Substitutions in a minibinder designed against an MmcQ/YjbR family protein

The target was an MmcQ/YjbR family DNA-binding protein from Micrococcales. Its site comprised helical surfaces and adjoining loops, where hydrophobic side chains lay among several acidic ones. All structures and effects on binding were predicted from computer models, and none was measured.

Target sequence: MAAFDDVRAIALALPETEEREGGWRMRPSWRVVGGAMFAWSRPVTGKDLAWMRERGEDPGDPVLGIRVAGDEAKRELLAAFPRVAFTIPHFDGYASVLLRLPLVDPGLLRELVIDSWLLQARRRTARAWLAEHGLAEE

Starting minibinder, 69 residues: MKKEQFKEVYKIALEIKGSKKAARLMAKSVAFNAGKSPEELLKILRNNMKEPTEEAEEKAKRIVEIAKR

The predicted pose of the binder on its target:
């Protein structure tokens, strides 16, 4: 299934992106150059991990954070892909979702990372990329 | 996958997911993995489902048949 090398390959193929390795605990993250992260390593520790385990759940390893369009998109993703996607109390009120990366198939990973990048990319860059890849109408 | 196959897969994915965005994600996952064996594709579909009901399994098998045409 998926690993950070797969995320890296997807992310760095997108325009105006960079990888940051020296971030939180030397874990990889990917961001728009001059902008925000759209994919990042986000391990679950401490109180959040205890919270999950009390419910019979496990975050797995590695865990990837991605952005979603808003609360509705977050609820839809969590409901539709409950084995892959999850959240924790620290993410309440944030338009972000956590993924159990080893459970994500390459196709789903590609779509989720691209969708997150589209939310962060400059409007002109996103529009041009979608047009070039035949996705502007979808 | 061909455009017509994708449309057929999307319609079944919509029955499974009930949401256009979730159905699109499922259908695009299928298209990306269409070159994989029927068994591998079925495992991917099962992993991407909410519950392993008999109805969901039958629909997953239909998706695999369409993708492998």
């Amino acid at each position: 299934m998926a690993a950070f090398d797969d995320v890296r390959a997807i992310a760095l193929a997108l325009p105006e992106t960079e990888e940051r390795e020296g971030g939180w605990r030397m874990r990889p993250s990917w961001r728009v150059v001059g902008g925000a992260m759209f994919a990042w390593s986000r391990p679950v520790t401490g109180k959040d991990l205890a919270w999950m385990r009390e419910r019979g759940e496990d975050p797995g390893d590695p865990v990837l954070g991605i952005r979603v369009a808003g609360d509705e998109a977050k609820r839809e993703l969590l409901a539709a892909f409950p084995r892959v996607a999850f959240t924790i109390p620290h993410f309440d009120g944030y338009a972000s979702v956590l993924l159990r990366l080893p459970l994500v198939d390459p196709g789903l990973l590609r779509e989720l990372v691209i969708d997150s990048w589209l939310l962060q990319a400059r409007r002109r860059t996103a529009r041009a990329w979608l047009a070039e890849h035949g996705l502007a109408e979808e | 996958m061909k455009k017509e196959q994708f449309k057929e897969v999307y319609k079944i994915a919509l029955e499974i997911k009930g949401s256009k965005k979730a159905a699109r994600l499922m259908a695009k996952s299928v298209a990306f993995n269409a070159g994989k064996s029927p068994e591998e594709l079925l495992k991917i579909l099962r992993n991407n489902m909410k519950e392993p009901t008999e109805e969901a399994e039958e629909k997953a098998k239909r998706i695999v048949e369409i993708a492998k045409r």

In the starting model, binder helix 2 placed L25 against target F81, L108 and L112, and F32 against target P106, G107 and R110. Binder S29, N33 and N48 hydrogen-bonded to target D105. Each step altered the binder and was compared with the current lead, the best design up to that point.

Step 1 introduced R24Y in helix 2 and was strongly disfavored by the calculation. The arginine had made no consistent contact with the target, and the variant could not be placed reliably, so the contacts did not explain the loss. The starting design remained the lead.

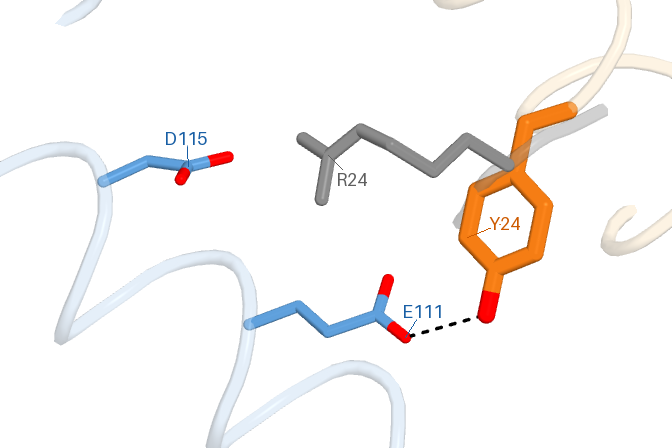
R24Y near target E111 and D115, with the old side chain in gray, the new one in orange and target residues in blue. Throughout, dashed lines are the polar contacts of just the one model drawn; the text goes by what most predictions agree on, which may be fewer bonds.

Step 2 combined I44S and N47I in helix 3 with the loop substitution K50F, and was predicted to impair binding severely. Binder I44 had rested against target D105, N47 had hydrogen-bonded to the backbone of target L103, and K50 had lain against target P82. No dependable binding mode emerged. Isoleucine cannot supply that side-chain hydrogen bond, but any of these discarded substitutions could have been responsible.

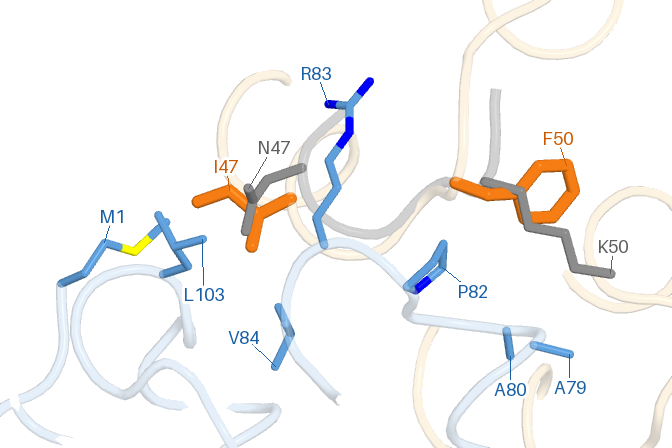
K50F and N47I overlaid on the earlier pose, with target residues including P82, R83 and L103.

Step 3, K28L with F32L in helix 2, was expected to give a far weaker binder. Binder K28 had formed a salt bridge with target E111, while F32 had covered target P106, G107 and R110. The leucines removed a positive charge and a broad aromatic face together, leaving their effects inseparable. The variant had no convincing placement and was dropped.

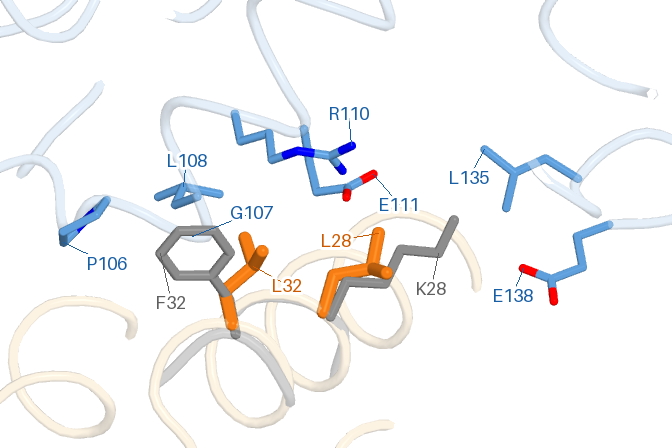
K28L and F32L overlaid on the earlier pose, with target residues including P106, G107, R110 and E111.

In step 4, R46Q in helix 3 was predicted to improve binding. The arginine had only grazed target R83, and the glutamine made no persistent contact. Removing a positive charge near another may have eased repulsion, although no new contact accounted for the gain. Binder K28 lost its salt bridge to target E111. This variant became the current lead.

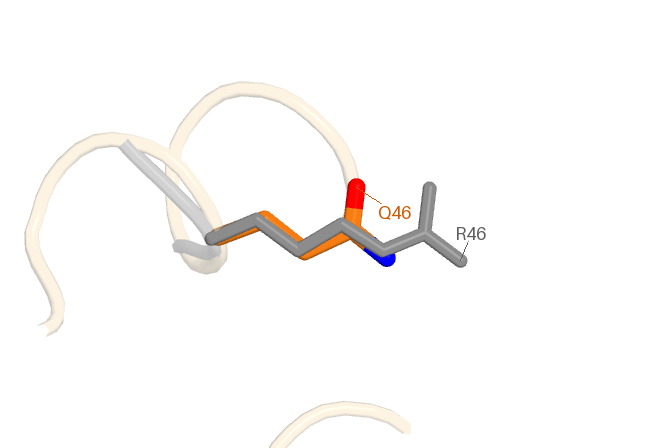
R46Q, with no target residue close enough to be drawn.

The loop substitution S19Y, in step 5, was disfavored by the calculation. The serine's hydrogen bond to target E76 gave way to tyrosine packing against the same residue, suggesting that a small hydrogen-bond donor suited this carboxylate better. The salt bridge from binder K28 to target E111 returned, but S19 was kept.

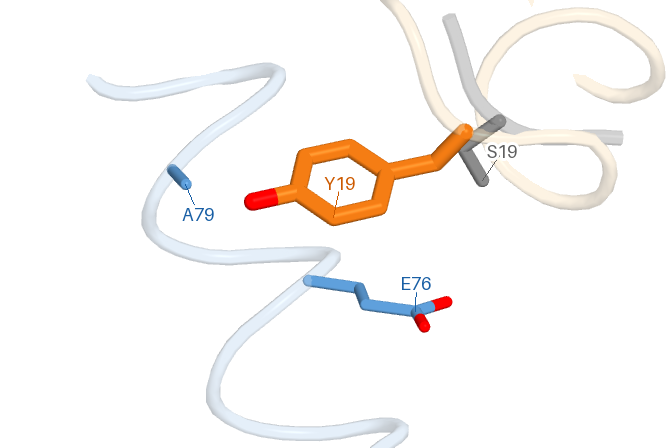
S19Y with target E76 and A79.

Step 6 made another loop substitution, K36R, which was predicted to diminish binding. Both side chains merely brushed target P106, and binder K28 again recovered its salt bridge to target E111. These contacts offered no explanation, and the lead was unchanged.

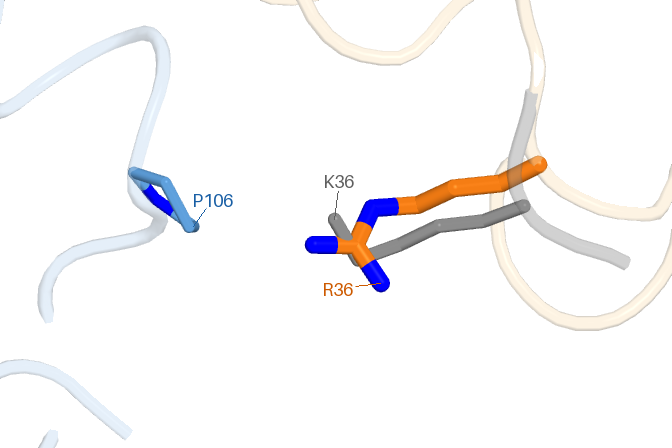
K36R with target P106.

Step 7 joined F6I in helix 1 with L25S and N33S in helix 2, and the calculation strongly disfavored the set. Binder F6 had been marginal to target E137, whereas L25 had filled the patch of target F81, L108 and L112, and N33 had bonded to target D105. Serine was plausibly too small for either of the latter roles, though neither was tested alone. The variant found no reliable pose and was set aside.

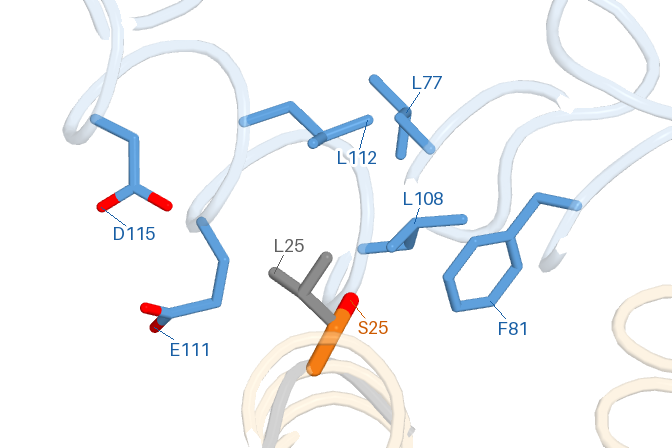
L25S overlaid on the earlier pose, with target residues including F81, L108 and L112.

With A22L in helix 2, step 8 produced what was expected to be a much weaker binder. The alanine had sat just within reach of target A80 and F81, and the leucine variant could not be positioned with confidence. There may have been too little room for a larger side chain, even a hydrophobic one. Alanine was retained.

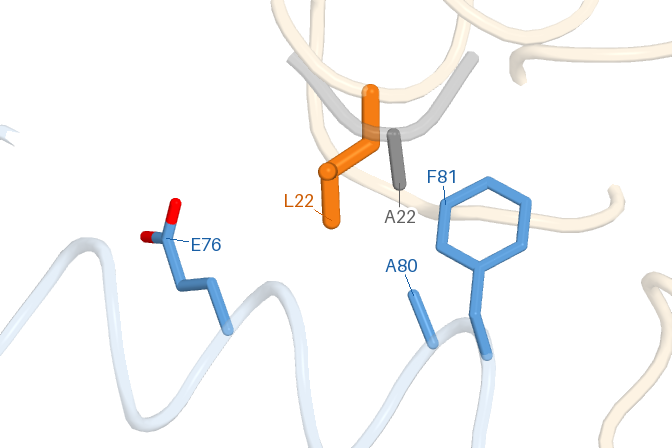
A22L with target E76, A80 and F81.

Step 9 paired S19Y with R24Y and was predicted to impair binding greatly. In the current lead, S19 hydrogen-bonded to target E76 and R24 lightly touched target E137. The double variant had no trustworthy placement and was rejected, as each tyrosine had been separately.

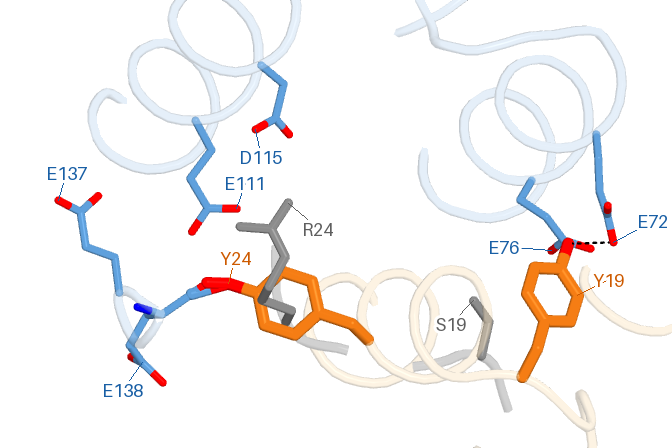
R24Y and S19Y, with target residues including E76, E111, D115 and E137.

In step 10, N33K in helix 2 was heavily disfavored by the calculation. The asparagine had hydrogen-bonded to target D105, and the lysine variant gave no well-defined complex despite its complementary charge. Side-chain length and geometry appeared to matter more than charge here, and N33 stayed.

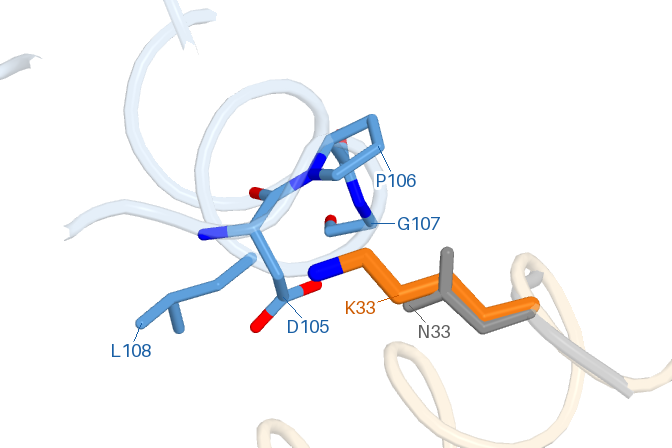
N33K overlaid on the earlier pose, with target D105, P106, G107 and L108.

Step 11 tried N33Y, which was predicted to diminish binding sharply. Replacing the amide that bonded to target D105 again left the binder's placement uncertain. Tyrosine can donate a hydrogen bond, but its hydroxyl probably lay too far out, on too bulky a ring. The lead stood.

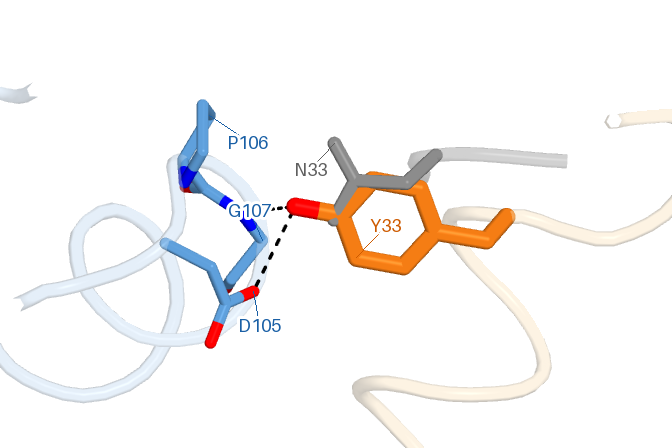
N33Y with target D105, P106 and G107.

Step 12 combined K21Y in helix 2, N47S in helix 3 and M49E in the following loop, and was predicted to boost binding. Where K21 had scarcely reached target E76, the tyrosine lay against target A73, E76 and L77, a plausible gain in nonpolar contact. Binder position 47 exchanged its bond to the target L103 backbone for a backbone hydrogen bond with target R83, while position 49 stayed at the fringe of that arginine. Elsewhere, binder K17, S29 and K50 gained packing against target A80, G107 and R83, respectively, and binder N48 lost its bond to target D105. This step alone could not apportion the credit, and all three substitutions entered the current lead.

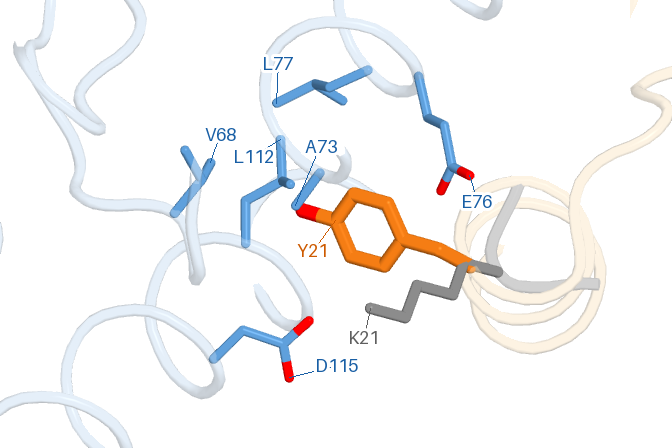
K21Y, with target residues including A73, E76 and L77.

Step 13 placed R24L, L25I and F32Y in helix 2, and the result was expected to be a far weaker binder. In the current lead, R24 formed salt bridges with target E111 and D115, which leucine could not replace. Binder I25 kept contact with target F81 but not L108 or L112, perhaps because isoleucine branches closer to the backbone. Binder Y32 preserved the phenylalanine's contacts, while Y21 lost touch with target L77. The changes at positions 24 and 25 seemed the likelier causes, and none of the three was kept.

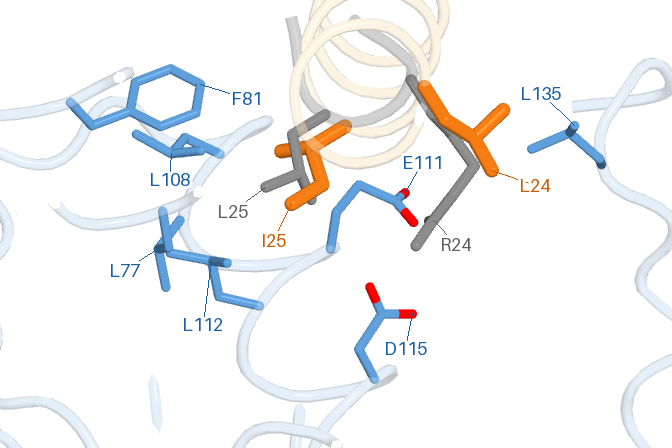
L25I and R24L, with target residues including F81, L108, E111, L112 and D115.

K17I in helix 1, tested in step 14, was predicted to impair binding. The lysine had lain along target A80 and F81 and hydrogen-bonded to the A80 backbone, whereas isoleucine only skimmed A80. Binder L25 also lost contact with target F81, and binder S29 its bond to target D105, although binder K3 gained a salt bridge to target E137. A long chain with a polar tip apparently fitted better, and K17 was retained.

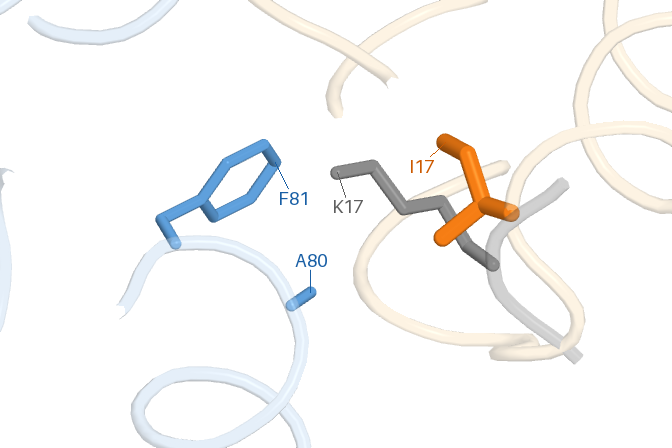
K17I with target A80 and F81.

Step 15, R24Y with the reversion E49M, was strongly disfavored by the calculation. The tyrosine packed against and hydrogen-bonded to target E111, but the salt bridges to target E111 and D115 were gone. Binder position 49 lost its slight contact with target R83. Binder Y21 left target L77 and bonded to target D115, and binder S19 lost its bond to target E76. A neutral ring was probably a poor replacement for arginine beside the acidic pair. The lead did not change.

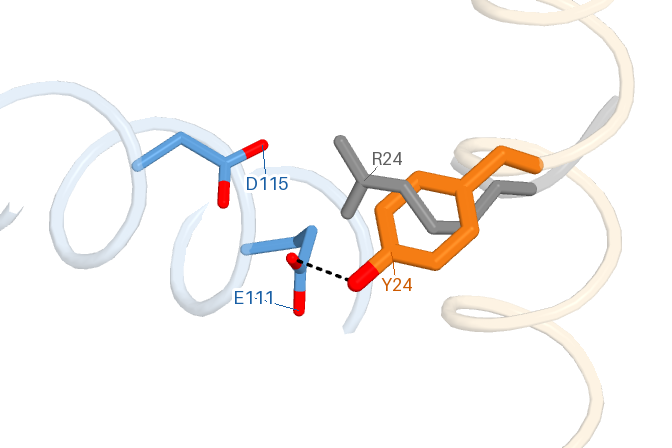
R24Y with target E111 and D115.

Step 16 made the reversions S47N and E49M, and the variant was expected to be a stronger binder. In place of the serine's backbone bond, N47 hydrogen-bonded to both target R83 and the target L103 backbone, and binder N48 regained its bond to target D105. Binder M49 made no lasting contact where the glutamate had grazed target R83. The longer reach of asparagine may have helped, although the substitutions were not separated. This variant became the current lead.

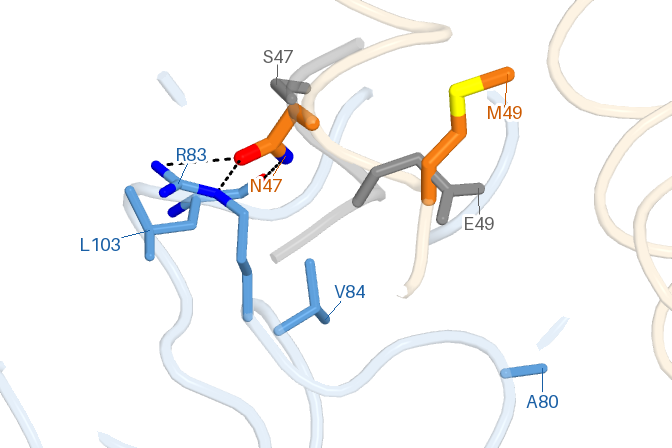
S47N and E49M with target A80, R83, V84 and L103.

In step 17, R24M, F32I and N33E in helix 2 were together predicted to diminish binding greatly. They removed the charge that paired with target E111 and D115, took away the ring covering target P106, G107 and R110, and replaced the amide bonded to target D105 with a potentially repulsive carboxylate. Any of these could explain why no credible complex was obtained, and none was carried forward.

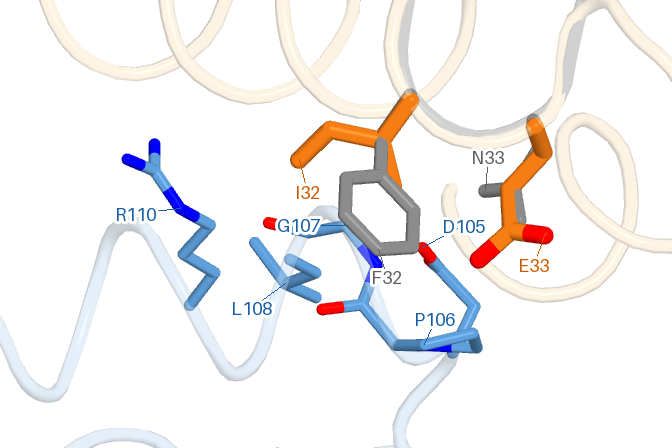
F32I and N33E overlaid on the earlier pose, with target residues including D105, P106, G107 and R110.

Step 18 combined S19K with N47S and was predicted to impair binding severely. The binder adopted a different pose, in which K19 formed a salt bridge with target E72 instead of the serine's hydrogen bond to target E76. Binder S47 kept neither of the asparagine's bonds to target R83 and L103. The new ion pair apparently did not compensate, and the lead was retained.

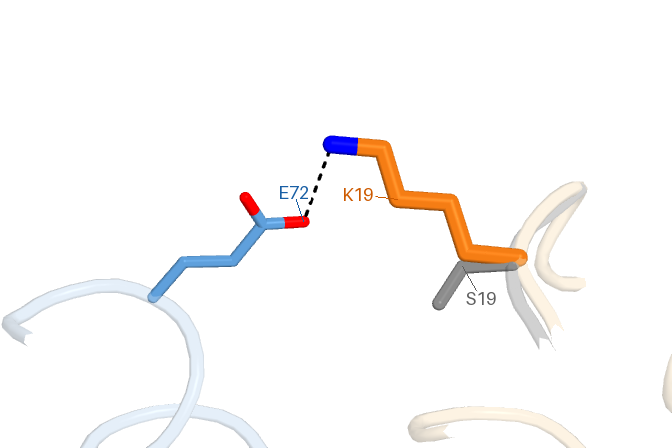
S19K with target E72, with the old binder overlaid on the new pose.

The best design overall came from step 16 and was expected to be a far stronger binder than the starting design. It carried only K21Y and R46Q. Because it differed from the step 4 lead by K21Y alone, the predicted gain over that lead could be assigned to the tyrosine.

Final sequence: MKKEQFKEVYKIALEIKGSKYAARLMAKSVAFNAGKSPEELLKILQNNMKEPTEEAEEKAKRIVEIAKR

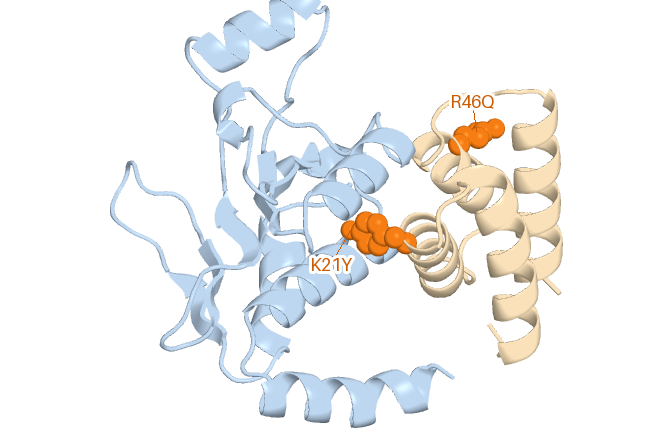
The final complex, with the target in pale blue, the binder in pale orange and side chains that differ from the start as orange spheres.

Taken together, the predictions favored an interface centered on binder helix 2, with tyrosine at 21 against target A73 and L77, leucine at 25 against target F81, L108 and L112, and arginine at 24 paired with target E111 and D115. Phenylalanine at 32 covered target P106, G107 and R110, although it was never varied alone. Compact polar groups, binder S29, N33 and N48, surrounded target D105. At the edges, the models preferred lysine at 17 for target A80 and F81, serine at 19 for target E76, probably asparagine at 47 for target R83 and L103, and glutamine over arginine at 46. They argued against leucine at 22, tyrosine at 19 or 24, long or bulky side chains at 33, isoleucine at 17 and arginine at 36.